Side-chain replacements in a nanobody designed against a Paceibacterota response regulator

The target was a response regulator transcription factor from a Paceibacterota bacterium, possibly a single domain of that protein.

Target sequence: MKKIMIIEDDKELQEMYKINFELAGYKVFQEMDGLEGISTIVDKKPDVILLDINMPNMDGFEFLKVMKNNTSINIPVIVCSDMSDKKTYDKSIEAGAISFLLKVDYSGKELVEKVDRIIKGIDL

Starting nanobody (VHH): DVQLQASGGGSVQAGGSLRLSCVASQNIDSLLFMGWYRQVPGSQRERVALIYDEYIALAGSVEGRFTISRDNAKNSIYLQMNNLKPEDSAVYYCRAVLSRVYWGQGTQVTVSS

Structure prediction before any mutation:
């Protein structure tokens, strides 16, 4: 059973993601803050992280920095963001995200399919 | 290996204050992820407070009453607990993440009504 961590402060998005990933057979862990996300990652060791950028307290960029600085944690991070500008994309990839997805481009089912292909090494 | 020594627990009346300390046996002034957890007998440990660099997070039930801080020169983190309530009674554990997860032995906090 594949394990996904979803770090996102929007409760409605979290519920939609949980439903779609569970239907696809994932075990889903959820946190609404980057710092709490890191705590849960250490304990639950998910196979992939779906990360929002705009969050209170520790945002997605700071989360990526923590992951990059902590070489004992090697879990792929996929950014899923409302923001389409090149600066946000470049900053996410430079900070270590393996992929950058626009929320507007994917329904819940399409997002699960895309994430699955990314972790299988088929897509970027 | 890192050893963590938690102290500062005790008994207080509701509304009182306590300050917990956790001292690490080695230098903690790197980007060390640390926190405080608590456990009531028969329950799982619950997250109370986290600290990493300038970032902190507090459990909702303690927000506004507890403060977490770090003193790298003393290899220590602290949990200042104000306006204590009977439901705060638990064994408090400090935790650190380096190459692996480390736990201190607990320190008992008992708040009487």
């Amino acid at each position: 059973m594949k394990k996904i961590m979803i770090i996102e402060d929007d409760k409605e998005l979290q519920e939609m993601y949980k439903i779609n990933f569970e239907l696809a057979g994932y075990k889903v862990f959820q946190e609404m803050d980057g710092l709490e996300g890191i705590s849960t990652i250490v304990d639950k060791k998910p196979d992939v992280i779906l990360l929002d950028i705009n969050m209170p307290n520790m945002d997605g960029f700071e989360f990526l920095k923590v992951m990059k600085n902590n070489t004992s944690i090697n879990i792929p991070v996929i950014v899923c963001s409302d923001m389409s500008d090149k600066k946000t994309y470049d900053k996410s990839i430079e900070a270590g995200a393996i992929s950058f997805l626009l929320k507007v481009d994917y329904s819940g089912k399409e997002l699960v399919e895309k994430v699955d292909r990314i972790i299988k090494g088929i897509d970027l | 290996d890192v050893q963590l020594q938690a102290s500062g627990g005790g008994s207080v009346q509701a509304g009182g204050s306590l300050r917990l300390s956790c001292v690490a046996s080695q230098n903690i002034d790197s980007l060390l992820f640390m926190g405080w957890y608590r456990q009531v007998p028969g329950s799982q440990r619950e997250r109370v407070a986290l600290i990493y660099d300038e970032y902190i997070a507090l459990a909702g039930s303690v927000e506004g009453r507890f403060t977490i801080s770090r003193d790298n020169a003393k290899n220590s983190i602290y949990l200042q607990m104000n306006n204590l309530k009977p439901e705060d009674s638990a064994v408090y554990y400090c935790r650190a993440v380096l190459s692996r997860v480390y736990w201190g032995q607990g320190t008992q906090v008992t708040v009487s009504s």

The target site combined nonpolar residues (Leu35, Ile38, Val42, Met58, Val66), polar ones (Ser39, Asn57) and acidic ones (Glu31, Asp33, Glu36, Asp43, Glu62), mostly on helices and neighboring loops. Numbering is sequential along each chain and follows no antibody scheme. All structures and binding effects were computed, and only experiments could confirm them.

Each mutant was made from, and compared with, the current lead, initially the starting nanobody. Replacements always refer to the binder.

(1) Y52A with R95N was predicted to bind much worse. In the current lead, Tyr52 of CDR2 lay against target Met58 and Val66, and Arg95 of CDR3 formed a salt bridge with target Asp43. The mutant had no reliable binding geometry. Removing both a large ring and a complementary charge may have been too costly, although their effects could not be separated.

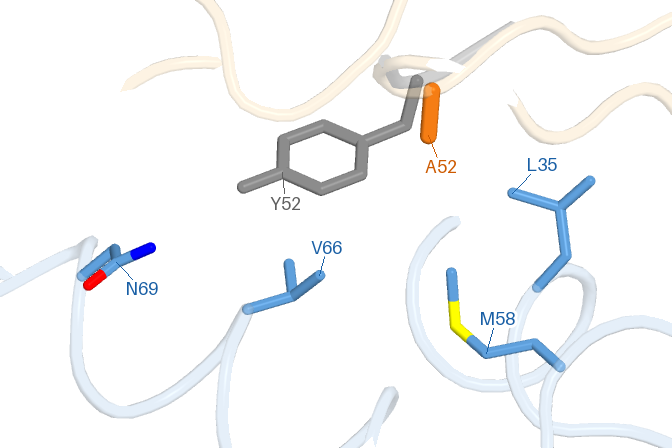
Y52A near target Leu35, Met58, Val66 and Asn69, with the old side chain gray, the new one orange and target residues blue. The close-ups each come from a single predicted structure, whose polar contacts are dashed; some don't hold up in repeat predictions, and the text doesn't count them.

(2) R95A with S99D was disfavored by the calculation, and no dependable complex emerged. Alanine could not reproduce the salt bridge from Arg95 to target Asp43. Ser99, also in CDR3, had only grazed target Ser72, and aspartate there brought negative charge toward an acidic site. Either replacement could have contributed.

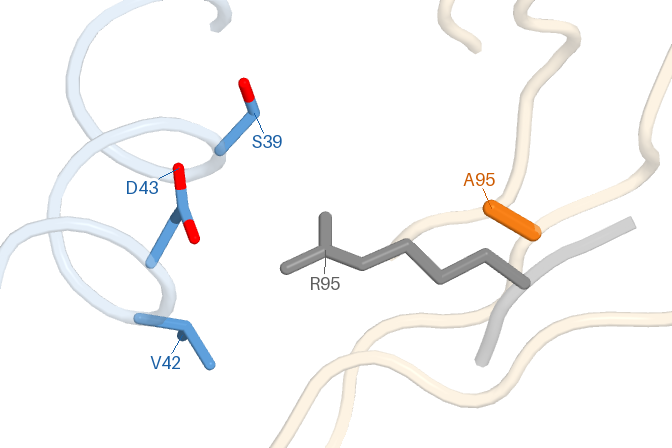
R95A beside target Ser39, Val42 and Asp43.

(3) Y55I with L98H was expected to reduce affinity sharply. Tyr55 of CDR2 had rested on target Asn57, Met58 and Glu62, whereas Leu98 of CDR3 merely brushed target Asn70 and Ser72. The mutant could not be placed with confidence. Loss of the broad, flat tyrosine ring seemed the likelier cause, given its closer involvement.

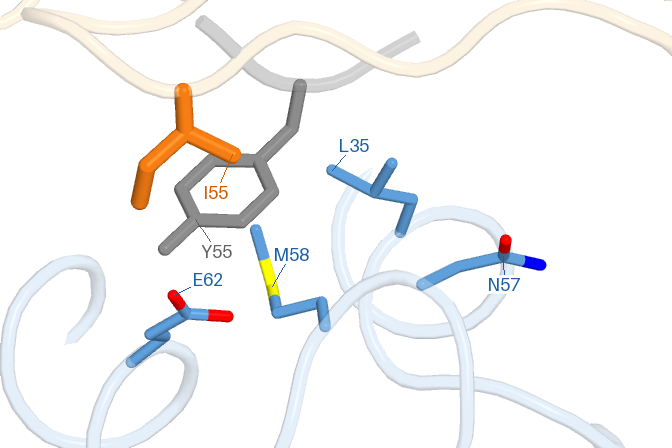
Y55I beside target Leu35, Asn57, Met58 and Glu62.

(4) L50Y with Y55I was predicted to weaken binding greatly. Leu50 of CDR2 had fitted against Leu35, Glu36 and Ser39 of a target helix, where tyrosine may have been too bulky. As in the preceding mutant, isoleucine also displaced the ring at binder position 55, and the docking was uncertain.

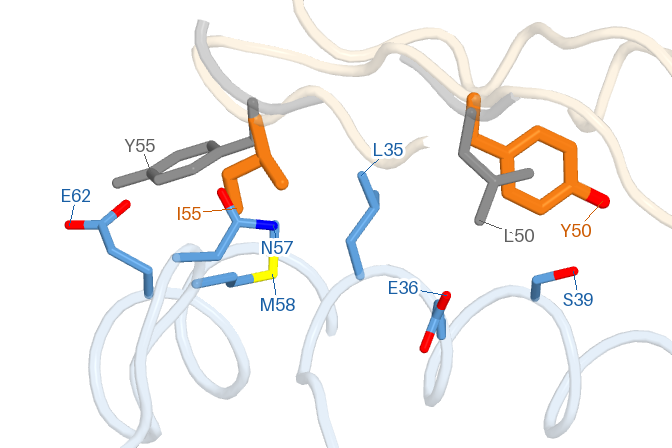
L50Y and Y55I, laid onto the earlier design's pose, near target Leu35, Glu36, Ser39, Asn57, Met58 and Glu62.

(5) E54K with A57K, both in CDR2, was predicted to bind much better, and this mutant became the current lead. Binder Ala57 had touched target Leu35 and Glu36; the longer lysine lay along Glu36 and formed salt bridges with it and target Asp33. Neither glutamate nor lysine at binder position 54 made a persistent contact, although the charge reversal may have suited the acidic surface. The gain came despite binder Phe33 losing contact with target Ile38.

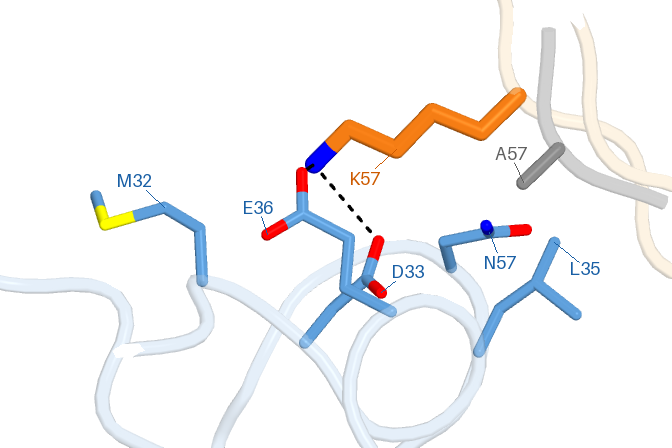
A57K beside target Met32, Asp33, Leu35, Glu36 and Asn57.

(6) F33V with S99P was expected to enhance affinity, and both replacements were carried forward. In the current lead, Phe33 of CDR1 packed only against target Ser39, while the smaller valine nestled against Leu35, Ile38 and Ser39. Binder Ser99 had skimmed target Val42 and Ser72, whereas proline settled on target Ile73. Both replacements added nonpolar contact, and proline may also have stiffened CDR3.

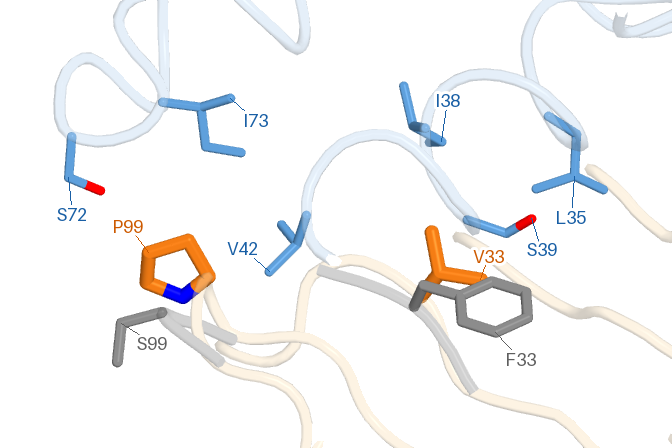
F33V and S99P near target Leu35, Ile38, Ser39, Val42, Ser72 and Ile73.

(7) Y55H with L98D was predicted to bind worse. Histidine preserved the tyrosine's packing on target Asn57, Met58 and Glu62 and added hydrogen bonds to Asn57 and Glu62. Binder position 98 had no lasting contact before or after. The contacts therefore did not explain the decline, although a smaller, more polar ring might have covered Met58 less effectively.

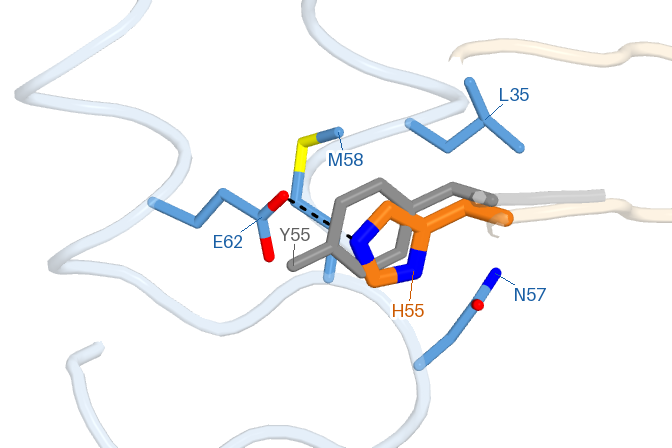
Y55H beside target Leu35, Asn57, Met58 and Glu62.

(8) The calculation disfavored K57R with P99I. Arginine retained the lysine's salt bridges to target Asp33 and Glu36 and packed against both. Isoleucine, however, gave up the proline's contact with target Ile73 and only grazed Val42 and Ser72. Binder Leu32 and Val101 gained contacts with target Ile38 and Asp43, respectively, but framework Arg47 lost a hydrogen bond to target Ser39. Losing the proline was a plausible, unisolated cause.

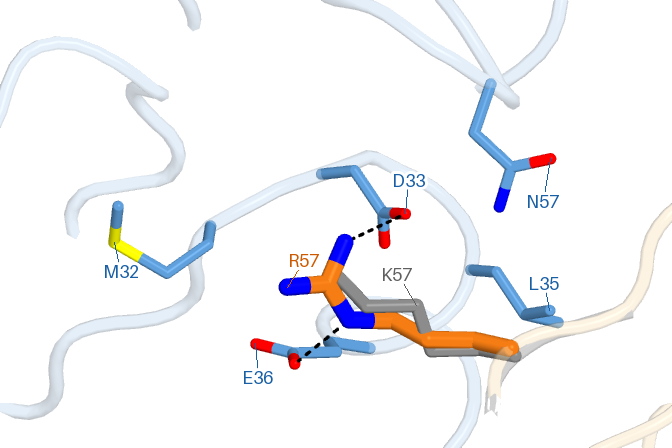
K57R beside target Met32, Asp33, Leu35, Glu36 and Asn57.

(9) L32I with Y55D was predicted to weaken binding severely, and the modelled complex was unreliable. Leu32 of CDR1 had contacted target Val66, a fit that differently branched isoleucine might not have matched. Aspartate removed the ring at binder position 55 and probably put negative charge near target Glu62.

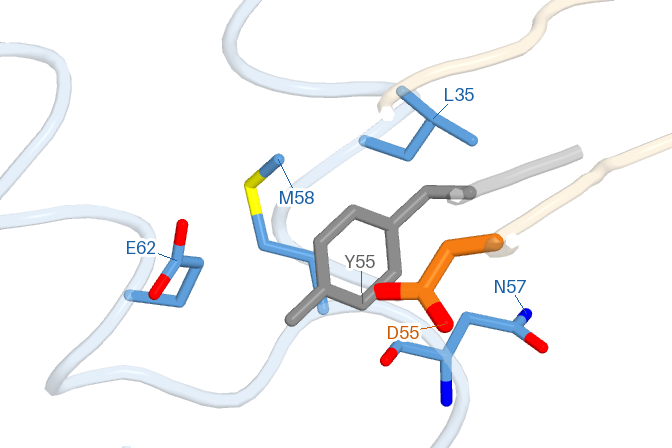
Y55D beside target Leu35, Asn57, Met58 and Glu62.

(10) Y55N with P99L was strongly disfavored by the calculation and yielded no convincing bound arrangement. The replacements removed the ring that covered target Asn57, Met58 and Glu62 and the proline that met target Ile73. Because asparagine is neutral, charge repulsion was unlikely to account for this result; lost packing was the more plausible reason.

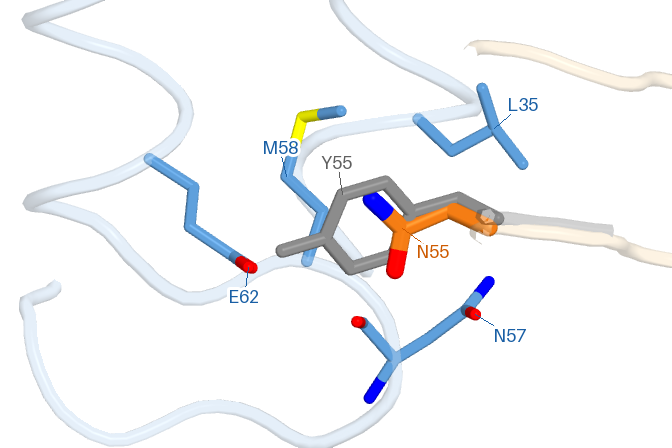
Y55N beside target Leu35, Asn57, Met58 and Glu62.

(11) L50F with I56L, both in CDR2, was expected to reduce affinity. Phenylalanine kept the leucine's contacts with target Leu35, Glu36 and Ser39. The backbone hydrogen bond from binder position 56 to target Asn57 disappeared, leaving the new leucine in marginal contact with Leu35 and Asn57. Binder Tyr55 gained contact with target Leu35 while binder Val33 lost it, suggesting that the altered shapes had shifted the fit.

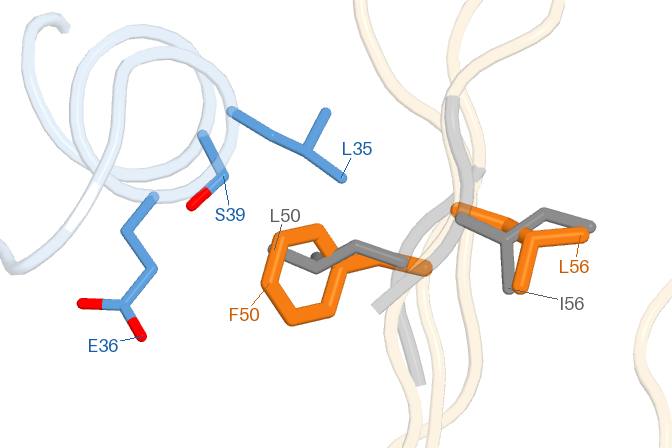
L50F and I56L near target Leu35, Glu36 and Ser39.

(12) Y55F with R100Q was predicted to bind about as well as the current lead, which was retained. Phenylalanine covered target Asn57, Met58 and Glu62 as tyrosine had, implying that the ring mattered more than its hydroxyl. At position 100 of CDR3, arginine and glutamine alike made only glancing contact with target Val42.

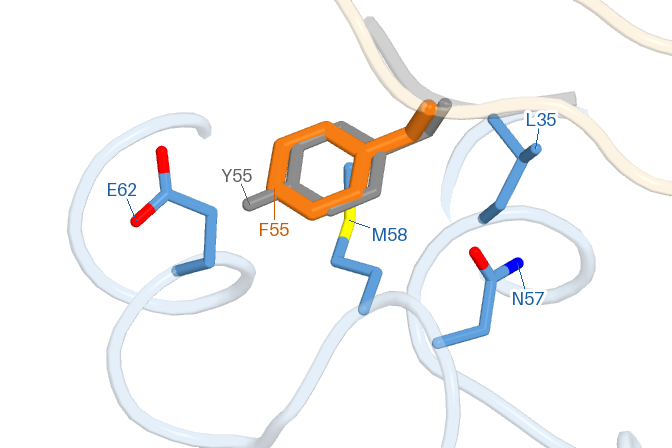
Y55F beside target Leu35, Asn57, Met58 and Glu62.

(13) Y52N with L98D was predicted to strengthen binding, and this mutant became the current lead. Binder Tyr52 had lain against target Ile38, Met58 and Val66; asparagine touched Leu35 instead. Binder Leu32 now reached target Ile38, and binder Lys54 formed a salt bridge with target Glu62, despite approaching the like charge of target Lys65. The smaller residue may have let the loops settle differently. Binder position 98 still made no stable contact, and L98D had also appeared in the disfavored mutant 7, which pointed tentatively to Y52N.

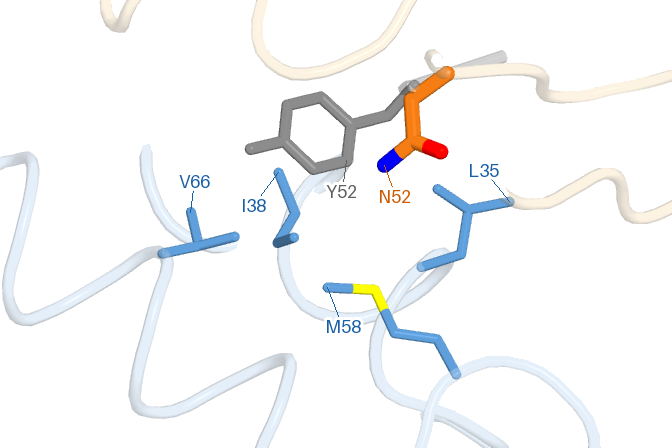
Y52N near target Leu35, Ile38, Met58 and Val66.

(14) L50I with K57L was predicted to bind worse. Leucine at binder position 57 touched target Asp33 and Glu36 but could not form the lysine's salt bridges. Isoleucine at position 50 kept target Leu35 but lost Glu36 and Ser39. In CDR1, Leu32 lost target Ile38 and Val66, and Val33 lost target Leu35. New hydrogen bonds from binder Tyr37 and Arg95 to target Ser39 apparently did not compensate.

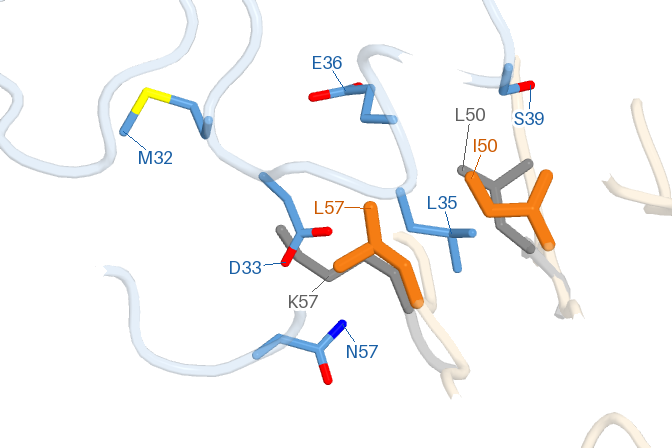
K57L and L50I near target Met32, Asp33, Leu35, Glu36, Ser39 and Asn57.

(15) L32Y with Y55L was expected to reduce affinity substantially, and no well-defined complex was obtained. Binder Leu32 had sat against target Ile38, Val66 and Asn70, where tyrosine may have been crowded. Binder Tyr55 had spanned target Leu35, Asn57, Met58 and Glu62. As with isoleucine earlier, a nonpolar side chain without a ring seemed a poor substitute.

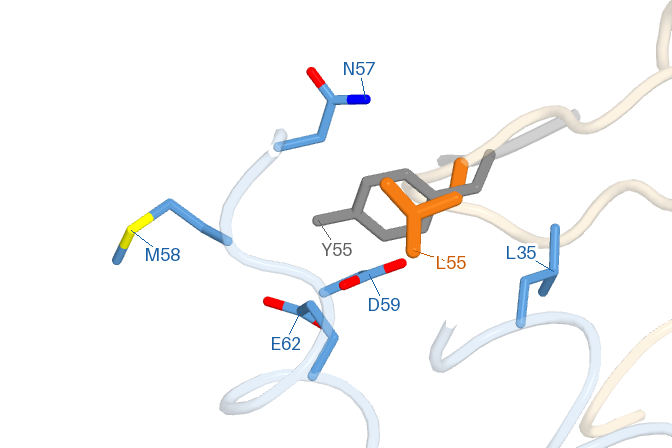
Y55L beside target Leu35, Asn57, Met58, Asp59 and Glu62.

(16) N52Y with V101M was disfavored by the calculation. The restored tyrosine exchanged contact with target Leu35 for Met58 and Val66, and methionine in CDR3 reached target Asp43 in addition to Val42. Binder Arg47 gained a hydrogen bond to target Thr40, and binder Lys57 packed on target Glu36. However, binder Val33 lost target Ile38, and binder Lys54 lost its salt bridge to target Glu62 along with its proximity to Lys65. This partial reversal of mutant 13 supported a preference for asparagine, although V101M may have contributed.

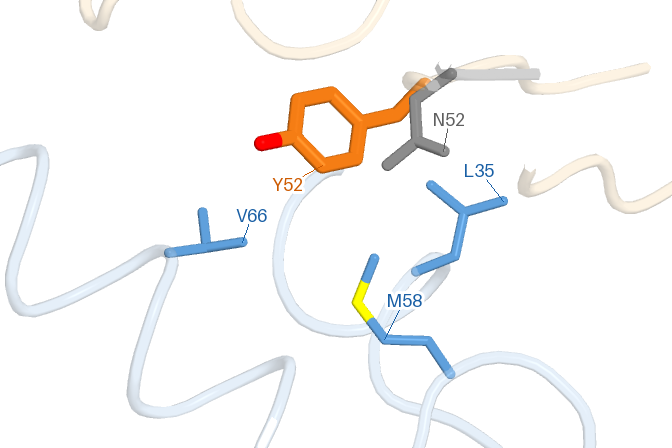
N52Y near target Leu35, Met58 and Val66.

The best design overall was mutant 13, which carried F33V, Y52N, E54K, A57K, L98D and S99P. It had a confidently modelled interface and was predicted to bind much better than the starting nanobody.

Final sequence: DVQLQASGGGSVQAGGSLRLSCVASQNIDSLLVMGWYRQVPGSQRERVALINDKYIKLAGSVEGRFTISRDNAKNSIYLQMNNLKPEDSAVYYCRAVDPRVYWGQGTQVTVSS

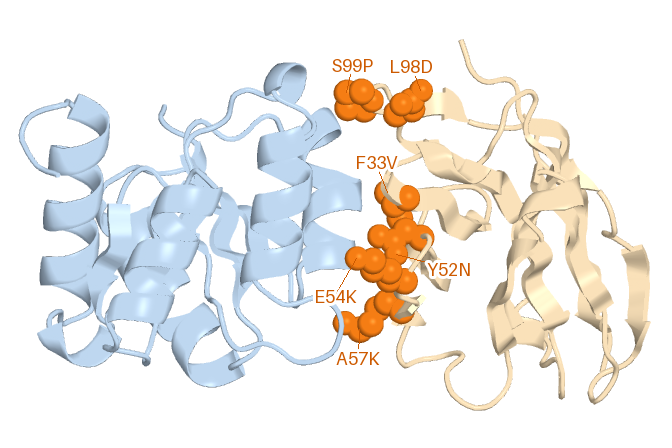
The final complex, with the target pale blue, the binder pale orange and side chains that differ from the start as orange spheres.

Because replacements were paired, individual preferences remained inferences. The predictions favored positive binder side chains opposite the target's acidic residues: Lys57 at Asp33 and Glu36, Arg47 at Glu31 and Glu36, Lys54 at Glu62, and Arg95 at Asp43. They also favored modestly sized nonpolar residues, with binder Leu32, Val33 and Leu50 covering the patch around target Leu35, Ile38, Ser39 and Val66, and binder Pro99 and Val101 meeting target Ile73 and Val42. In CDR2, the preferred arrangement was asparagine at 52, a tyrosine or phenylalanine ring at 55 over target Met58, and Ile56 with its backbone hydrogen bond to target Asn57. The predictions argued against nonaromatic residues at binder position 55, removal of positive charge at 57 or 95, bulky rings at 32 or 50, and loss of Pro99.